# A helical minibinder against a crab chitin-binding type-2 domain-containing protein

Target sequence: MKWSLVLAAVFLMAAPSIQDPVQCASEISSQCPPPGYEGDPVYFAVPEHCSMYCECSNGVAWQFSCPPGTLYDALSKECKFEYDVDCGARPNP

Starting binder sequence: QRYRREGRREMREVLREIRERPLSGEELEEIRRYLERYFGEAAARKLMSKLEMVLAARSPEARENIEELLMNSFAYNYYLYMRRRLRR

Computed backbone of the complex, before any changes:
């Protein structure tokens, strides 16, 4: 198994799009397993955006965007191409 | 499990090193291709989203929270990869 990653980079690589991560709504975070949980990853859909999802860590849900051209499929818990996802009630703004 | 612990440790080392020097766009693409090769496209997409969020974070506290999530996510995929290899 090889995990030799290139370790040298210019310190300013993230400068064009710097922003802090966003927590999901508190009612979503309250559904996360408590700290110390060691099971499979826990995901939730973001009700306001089909292109986003939440992932739990230590009792807190964090918001992520699917890559451009993909949407979060709540059934499979994966980001899939838009034509493969039924958003249901979730807007795709 | 032992593989989750190994995977988590591997990613912790990577994160320690990139705290000292950020990654270039070419290095990020190499990491993406590596993750896709071993874990598949879907897992690689989720892992890269976390890594990009770590690199974009301004707050040290926020960065540490996402780093923890990235380490656990990587450990999970590492465990699945090793489990498949050993069953075959």
């Amino acid at each position: 198994m090889k995990w030799s990653l290139v370790l040298a980079a210019v310190f300013l690589m993230a400068a064009p799009s710097i922003q802090d991560p966003v927590q999901c709504a508190s009612e979503i975070s309250s559904q996360c397993p408590p700290p110390g949980y060691e099971g499979d990853p826990v995901y939730f859909a973001v009700p306001e955006h089909c292109s986003m999802y939440c992932e739990c860590s230590n009792g807190v849900a964090w918001q992520f965007s699917c890559p451009p051209g993909t949407l979060y499929d709540a059934l499979s818990k994966e980001c899939k191409f838009e034509y493969d996802v039924d958003c249901g009630a979730r807007p795709n703004p | 499990q032992r593989y989750r612990r190994e995977g988590r440790r591997e990613m912790r080392e990577v994160l320690r090193e990139i705290r000292e020097r950020p990654l270039s766009g070419e290095e990020l693409e190499e990491i993406r291709r590596y993750l896709e090769r071993y874990f598949g496209e879907a897992a690689a997409r989720k892992l890269m989203s976390k890594l990009e969020m770590v690199l974009a974070a301004r707050s040290p506290e926020a960065r540490e929270n996402i780093e923890e999530l990235l380490m656990n996510s990587f450990a999970y995929n590492y465990y699945l990869y090793m489990r498949r290899r050993l069953r075959r």

The target was a chitin-binding type-2 domain-containing protein from Eubrachyura, and the binder was a minibinder of 88 residues. At the site, the target's strands presented the aromatic rings of Y43, W62 and F64 along with the acidic E55. Its loops contributed the segments I18 to P21 and E38 to P41, as well as P67. The binder met this surface mainly through helix 3, helix 4 and the loop between them, while its R4, in helix 1, formed a salt bridge with target D40.

Every structure and every statement about binding here comes from computation, not measurement. Each variant was compared with the reference, the best design up to that point, which at first was the starting sequence.

## The binder loop and its flanking helices

The mutation A56F diminished predicted binding to the target. Binder A56, at the end of helix 3, had formed a backbone-to-backbone hydrogen bond with target Q19. The phenylalanine variant could not be placed on the target with confidence. Two backbones in such close approach may leave little room for a ring. The reference was kept.

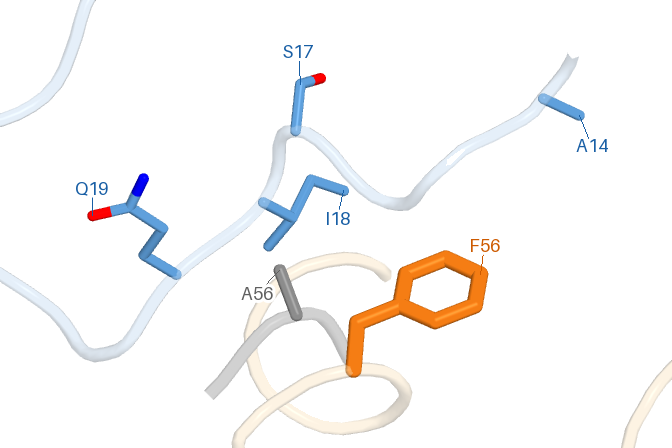
Binder mutation A56F, with the old side chain in gray, the new one in orange, and target A14, S17, I18 and Q19 in blue. Only one of the repeated predictions is pictured each time, with dashes for its possible hydrogen bonds; only those that persist from model to model count as bonds in the text.

Introduced into helix 4, L69M was a setback for predicted binding. Binder L69 had rested against target E55, S57 and F64, and with methionine no reliable complex emerged. Both residues are hydrophobic, so the difference probably lay in shape: leucine is branched and compact, while methionine is longer and more flexible. Leucine stayed.

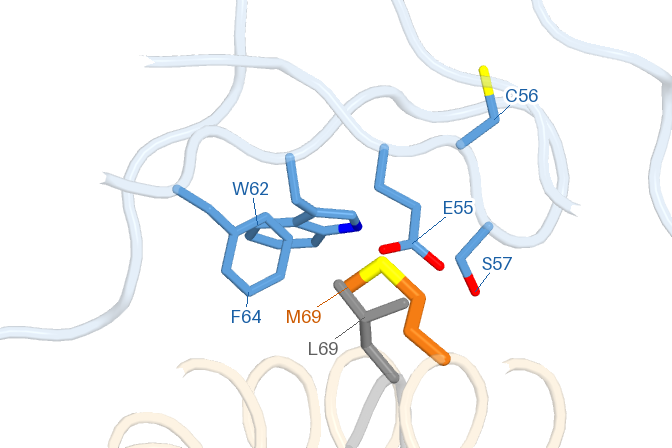
Binder mutation L69M with target E55, C56, S57, W62 and F64.

Once A57Y was introduced into the loop, the design became a weaker binder in the prediction. Binder A57 had only grazed target Q19, D20 and P21. A tyrosine could in principle have enlarged that contact, but the variant's binding mode was uncertain, perhaps because the ring was too large for the space. The mutation was dropped.

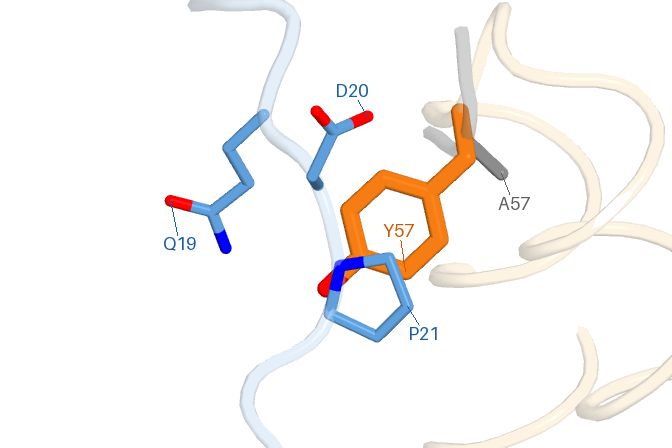
Binder mutation A57Y with target Q19, D20 and P21.

With R58L in place, the binder was expected to hold the target more loosely. Binder R58, also in the loop, had lain against target I18 and hydrogen-bonded through its backbone to target D20. Leucine would seem a natural partner for isoleucine, yet it gave no dependable structure of the complex, so the contacts offered no explanation. Arginine was retained.

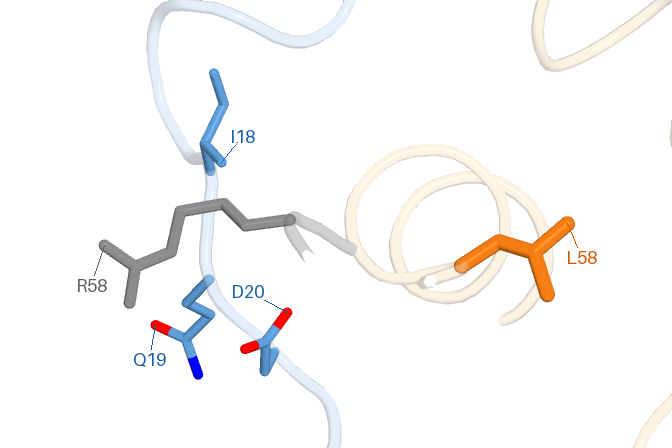
Binder mutation R58L, laid onto the earlier design's pose, with target I18, Q19 and D20.

The binder carrying S59Q underperformed the reference in modelled binding. The backbone of binder S59 had made another hydrogen bond from the loop to target D20, and with glutamine the placement of the binder became doubtful. A serine just ahead of a helix often caps it, a role that glutamine fills poorly, so the loop may have lost some of its shape. The reference stood.

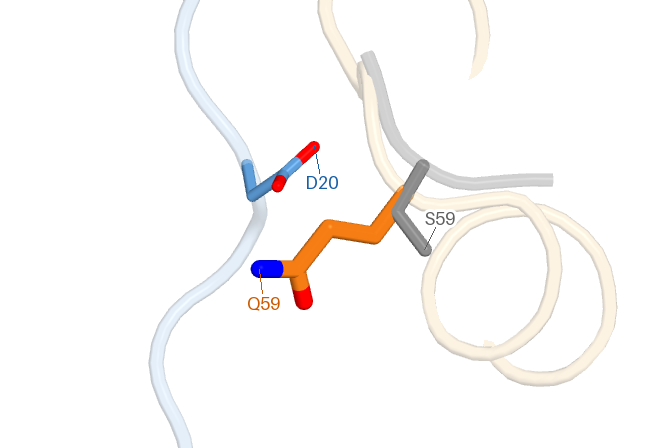
Binder mutation S59Q, laid onto the earlier design's pose, with target D20.

The mutation A56H reduced computed binding and was set aside. Where binder A56 had bonded to the backbone of target Q19, histidine left no trustworthy arrangement to inspect. A polar ring and a nonpolar ring had now both fared worse at this helix end, which suggested that size mattered more than polarity.

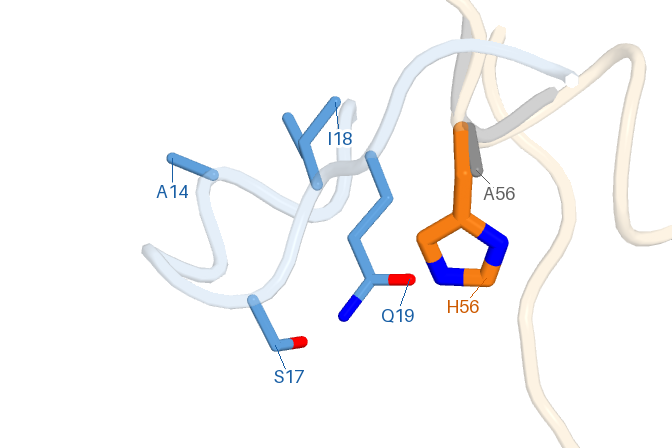
Binder mutation A56H with target A14, S17, I18 and Q19.

## Polar contacts across the site

Introduced into helix 3, K46H set predicted binding back. Binder K46 had leaned on target Y43 and donated a hydrogen bond to the backbone of target K77. The histidine variant had no well-defined position on the target. Being shorter and mostly uncharged, histidine probably reproduced neither the reach nor the charge of lysine, which was kept.

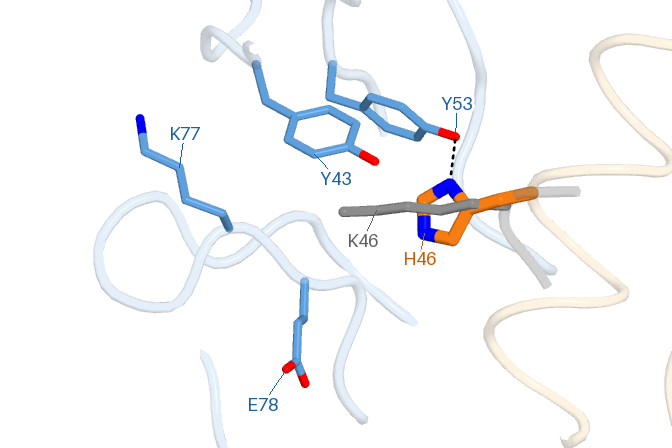
Binder mutation K46H with target Y43, Y53, K77 and E78.

Once S73Y was introduced, the design was predicted to be a weaker binder. Binder S73, in helix 4, had hydrogen-bonded to target E55, whereas the variant could not be modelled securely in a complex. Tyrosine also has a hydroxyl, but holds it much farther from the backbone, on a ring that may have crowded the interface. Serine remained.

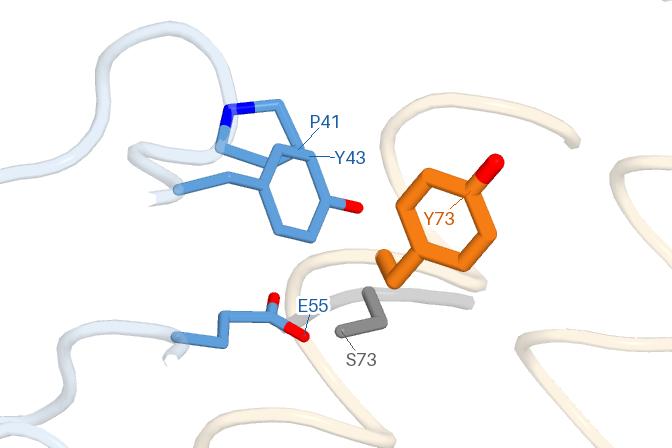
Binder mutation S73Y with target P41, Y43 and E55.

With S59M in the loop, the binder was modelled as gripping the target more loosely. The bound arrangement was again uncertain, and with it the backbone hydrogen bond from binder position 59 to target D20. Polar glutamine and nonpolar methionine had both lost to serine, consistent with a need for its small size or its hydroxyl. The starting design was still the reference.

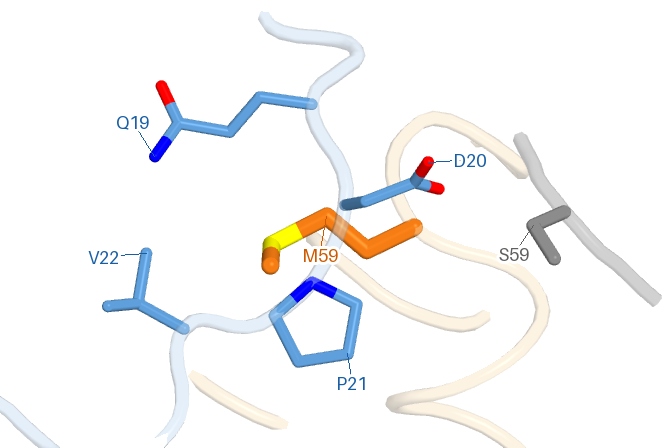
Binder mutation S59M, laid onto the earlier design's pose, with target Q19, D20, P21 and V22.

## Along helix 3 and into the loop

The binder carrying A42E far outperformed the reference in predicted binding. Binder A42, in helix 3, had scarcely reached target E78. Glutamate lay against that residue and formed a hydrogen bond to the backbone of target C79, and the binder shifted on the target.

Placing one glutamate beside another looks unfavorable by charge alone. A carboxylate, however, is a good acceptor for a backbone NH, and the methylene groups behind it can pack against a neighbor. The gain plausibly came from this anchor together with the adjusted fit. The A42E variant became the reference.

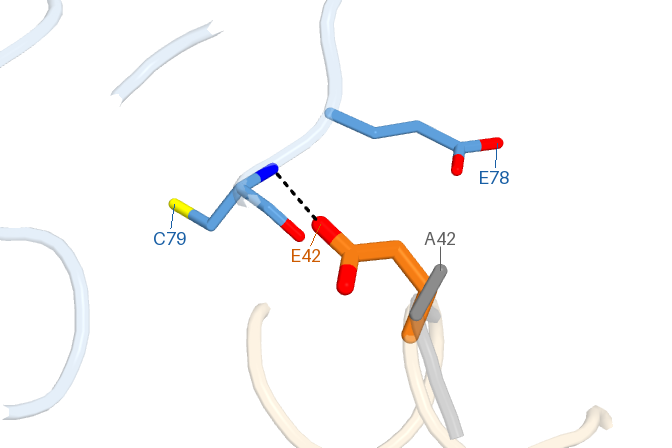
Binder mutation A42E with target E78 and C79.

The mutation S49W, made on this new background, greatly diminished predicted binding. Binder S49, in helix 3, had made only glancing contact with target F64, and tryptophan left the complex without a credible geometry. A light contact need not mean an empty pocket, and the indole may have held the helix away from the target. Serine was retained.

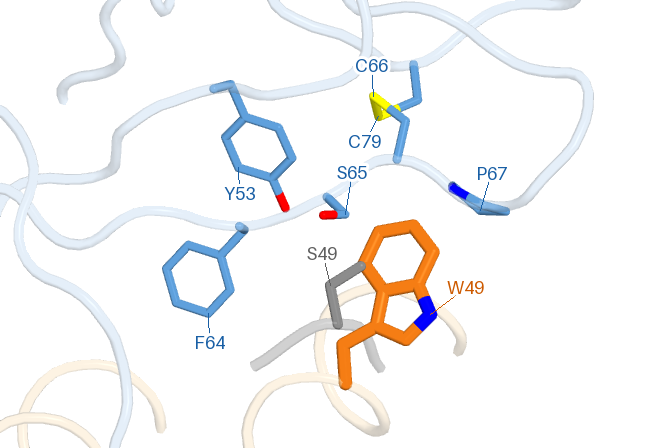
Binder mutation S49W with target Y53, F64, S65, C66, P67 and C79.

Introduced into the loop, R58A was a severe setback for computed binding. Alanine kept the backbone hydrogen bond to target D20 but gave up the arginine's packing against target I18. The binder also moved, and its M53 lost contact with target P21. Taken with R58L, this suggested that the loop benefited from arginine's length, or from its positive charge near an aspartate, neither of which leucine or alanine could match. The reference was unchanged.

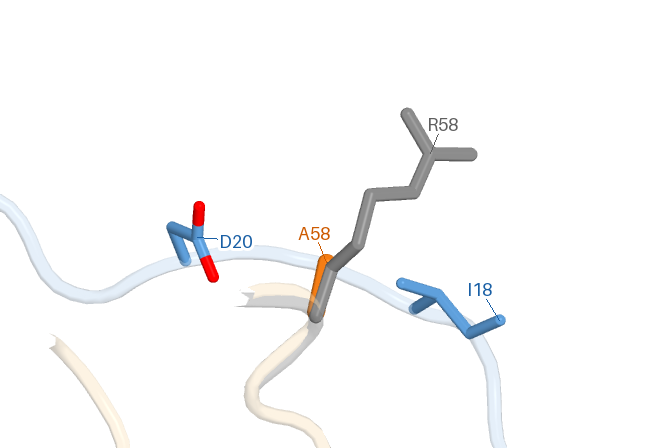
Binder mutation R58A, with the old binder laid onto the new pose, and target I18 and D20.

Once K50S was introduced, the design became a much weaker binder by prediction. Binder K50, in helix 3, had done two jobs, forming a salt bridge with target E55 and packing against target F64. Serine lost the salt bridge and only brushed the ring, and the binder changed position. The penalty probably reflected the removal of both the charge and the aliphatic stem. Lysine stayed.

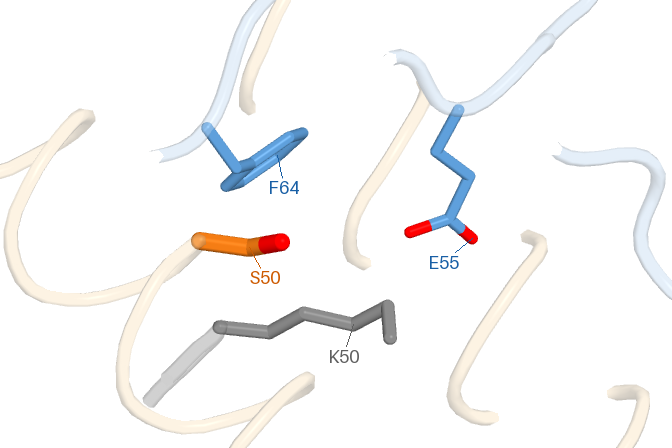
Binder mutation K50S with target E55 and F64.

## Helices 3 and 4 over the target strands

With I66L in place, the binder was predicted to bind the target more tightly. In helix 4, leucine packed against the same target residues as isoleucine had, P21 and W62, and the differences appeared elsewhere. Binder M53 gained contact with target W62, binder S59 added a hydrogen bond to target D20, and the backbone of binder N65 bonded to target S57. In exchange, packing was lost between binder E42 and target E78, binder K46 and target Y43, and binder A62 and target P21.

Leucine branches one carbon farther from the backbone than isoleucine and suits a helix better, which may have let its neighbors settle around the target's tryptophan. This variant, carrying both A42E and I66L, became the reference.

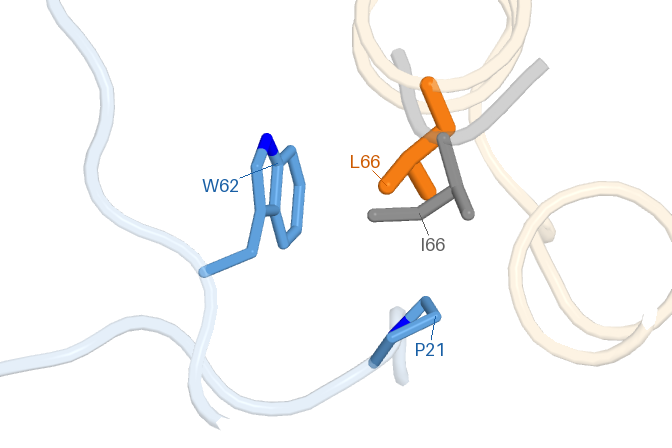
Binder mutation I66L with target P21 and W62.

The mutation K46E sharply diminished modelled binding. In this reference, binder K46 only skimmed target Y43, Y53 and K77, and glutamate kept just a marginal contact with the first of these. Binder S49 lost its packing against target F64, while binder R4 gained a hydrogen bond to the backbone of target G39. Such modest changes hardly explained so large a loss. Reversing a charge near an acidic surface was a plausible cause, and would fit the earlier result with histidine. The mutation was not carried forward.

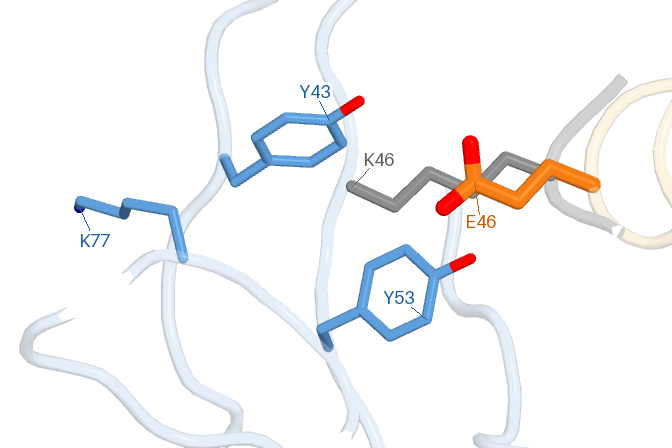
Binder mutation K46E with target Y43, Y53 and K77.

Introduced into helix 4, E68V was an essentially neutral change for predicted binding. Binder E68 had sat at the fringe of target S57 and N58, and valine stayed in faint contact with the serine alone. Elsewhere, binder R8 gained packing and a salt bridge with target E38, and the backbone of binder L69 bonded to target S57. These additions brought no clear benefit, so a richer set of modelled contacts did not by itself make a better design. The reference kept its glutamate.

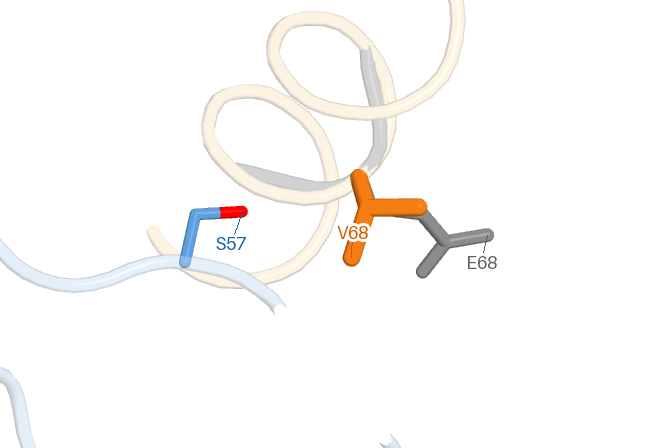
Binder mutation E68V, with the old binder laid onto the new pose, and target S57.

Once R45Y was introduced, the design was predicted to be neither a clearly tighter nor a clearly weaker binder. Binder R45, in helix 3, had rested on target P67, and tyrosine covered both that proline and target C66. An aromatic face and an arginine side chain can each lie against a proline ring, which may explain why they served about equally. Arginine was kept.

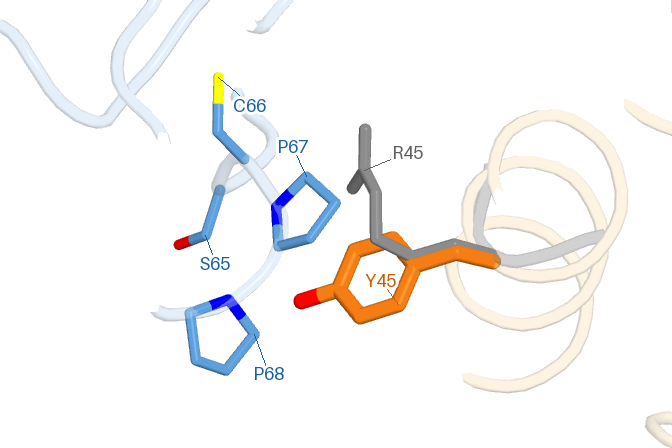
Binder mutation R45Y, with the old binder laid onto the new pose, and target S65, C66, P67 and P68.

## The interface as a whole

The best design of the series carried A42E and I66L. Its predicted binding was far better than that of the starting design, and its interface was modelled with confidence.

Final binder sequence: QRYRREGRREMREVLREIRERPLSGEELEEIRRYLERYFGEEAARKLMSKLEMVLAARSPEARENLEELLMNSFAYNYYLYMRRRLRR

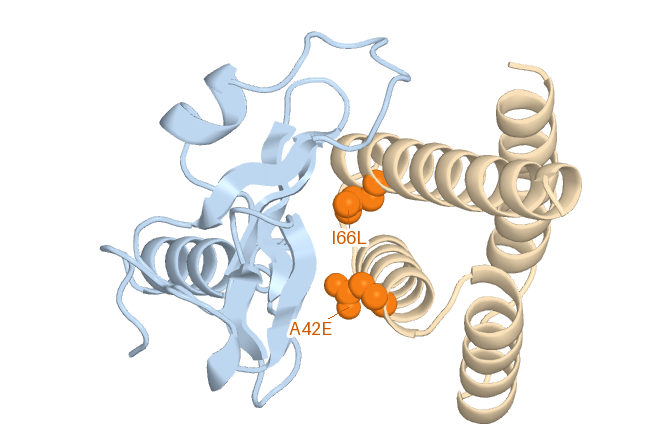
The whole final complex, with the target in pale blue, the binder in pale orange, and the side chains changed by A42E and I66L as orange spheres.

The predictions favored a binder that covered target P21, W62 and F64 with medium-sized nonpolar side chains, supplied by its M53, L66 and L69. Shape counted, since leucine was preferred to isoleucine at binder position 66 and to methionine at 69. Around this center, they favored a glutamate at binder position 42 to reach the backbone of target C79, a lysine at 50 to span target E55 and F64, and a lysine at 46. Along target I18 to P21, the preferred binder residues were alanines at 56 and 57, arginine at 58 and serine at 59.

Binder N65 hydrogen-bonded to target S57 and W62, and binder R4 and Y76 held the target loop around D40, although none of these positions was varied. Binder positions 45 and 68 each tolerated the one substitution tried.

The changes to avoid, by these predictions, were rings in place of the small residues at binder positions 49, 56, 57 and 73, longer side chains at 59, and loss of the long, positively charged side chains at 46, 50 and 58.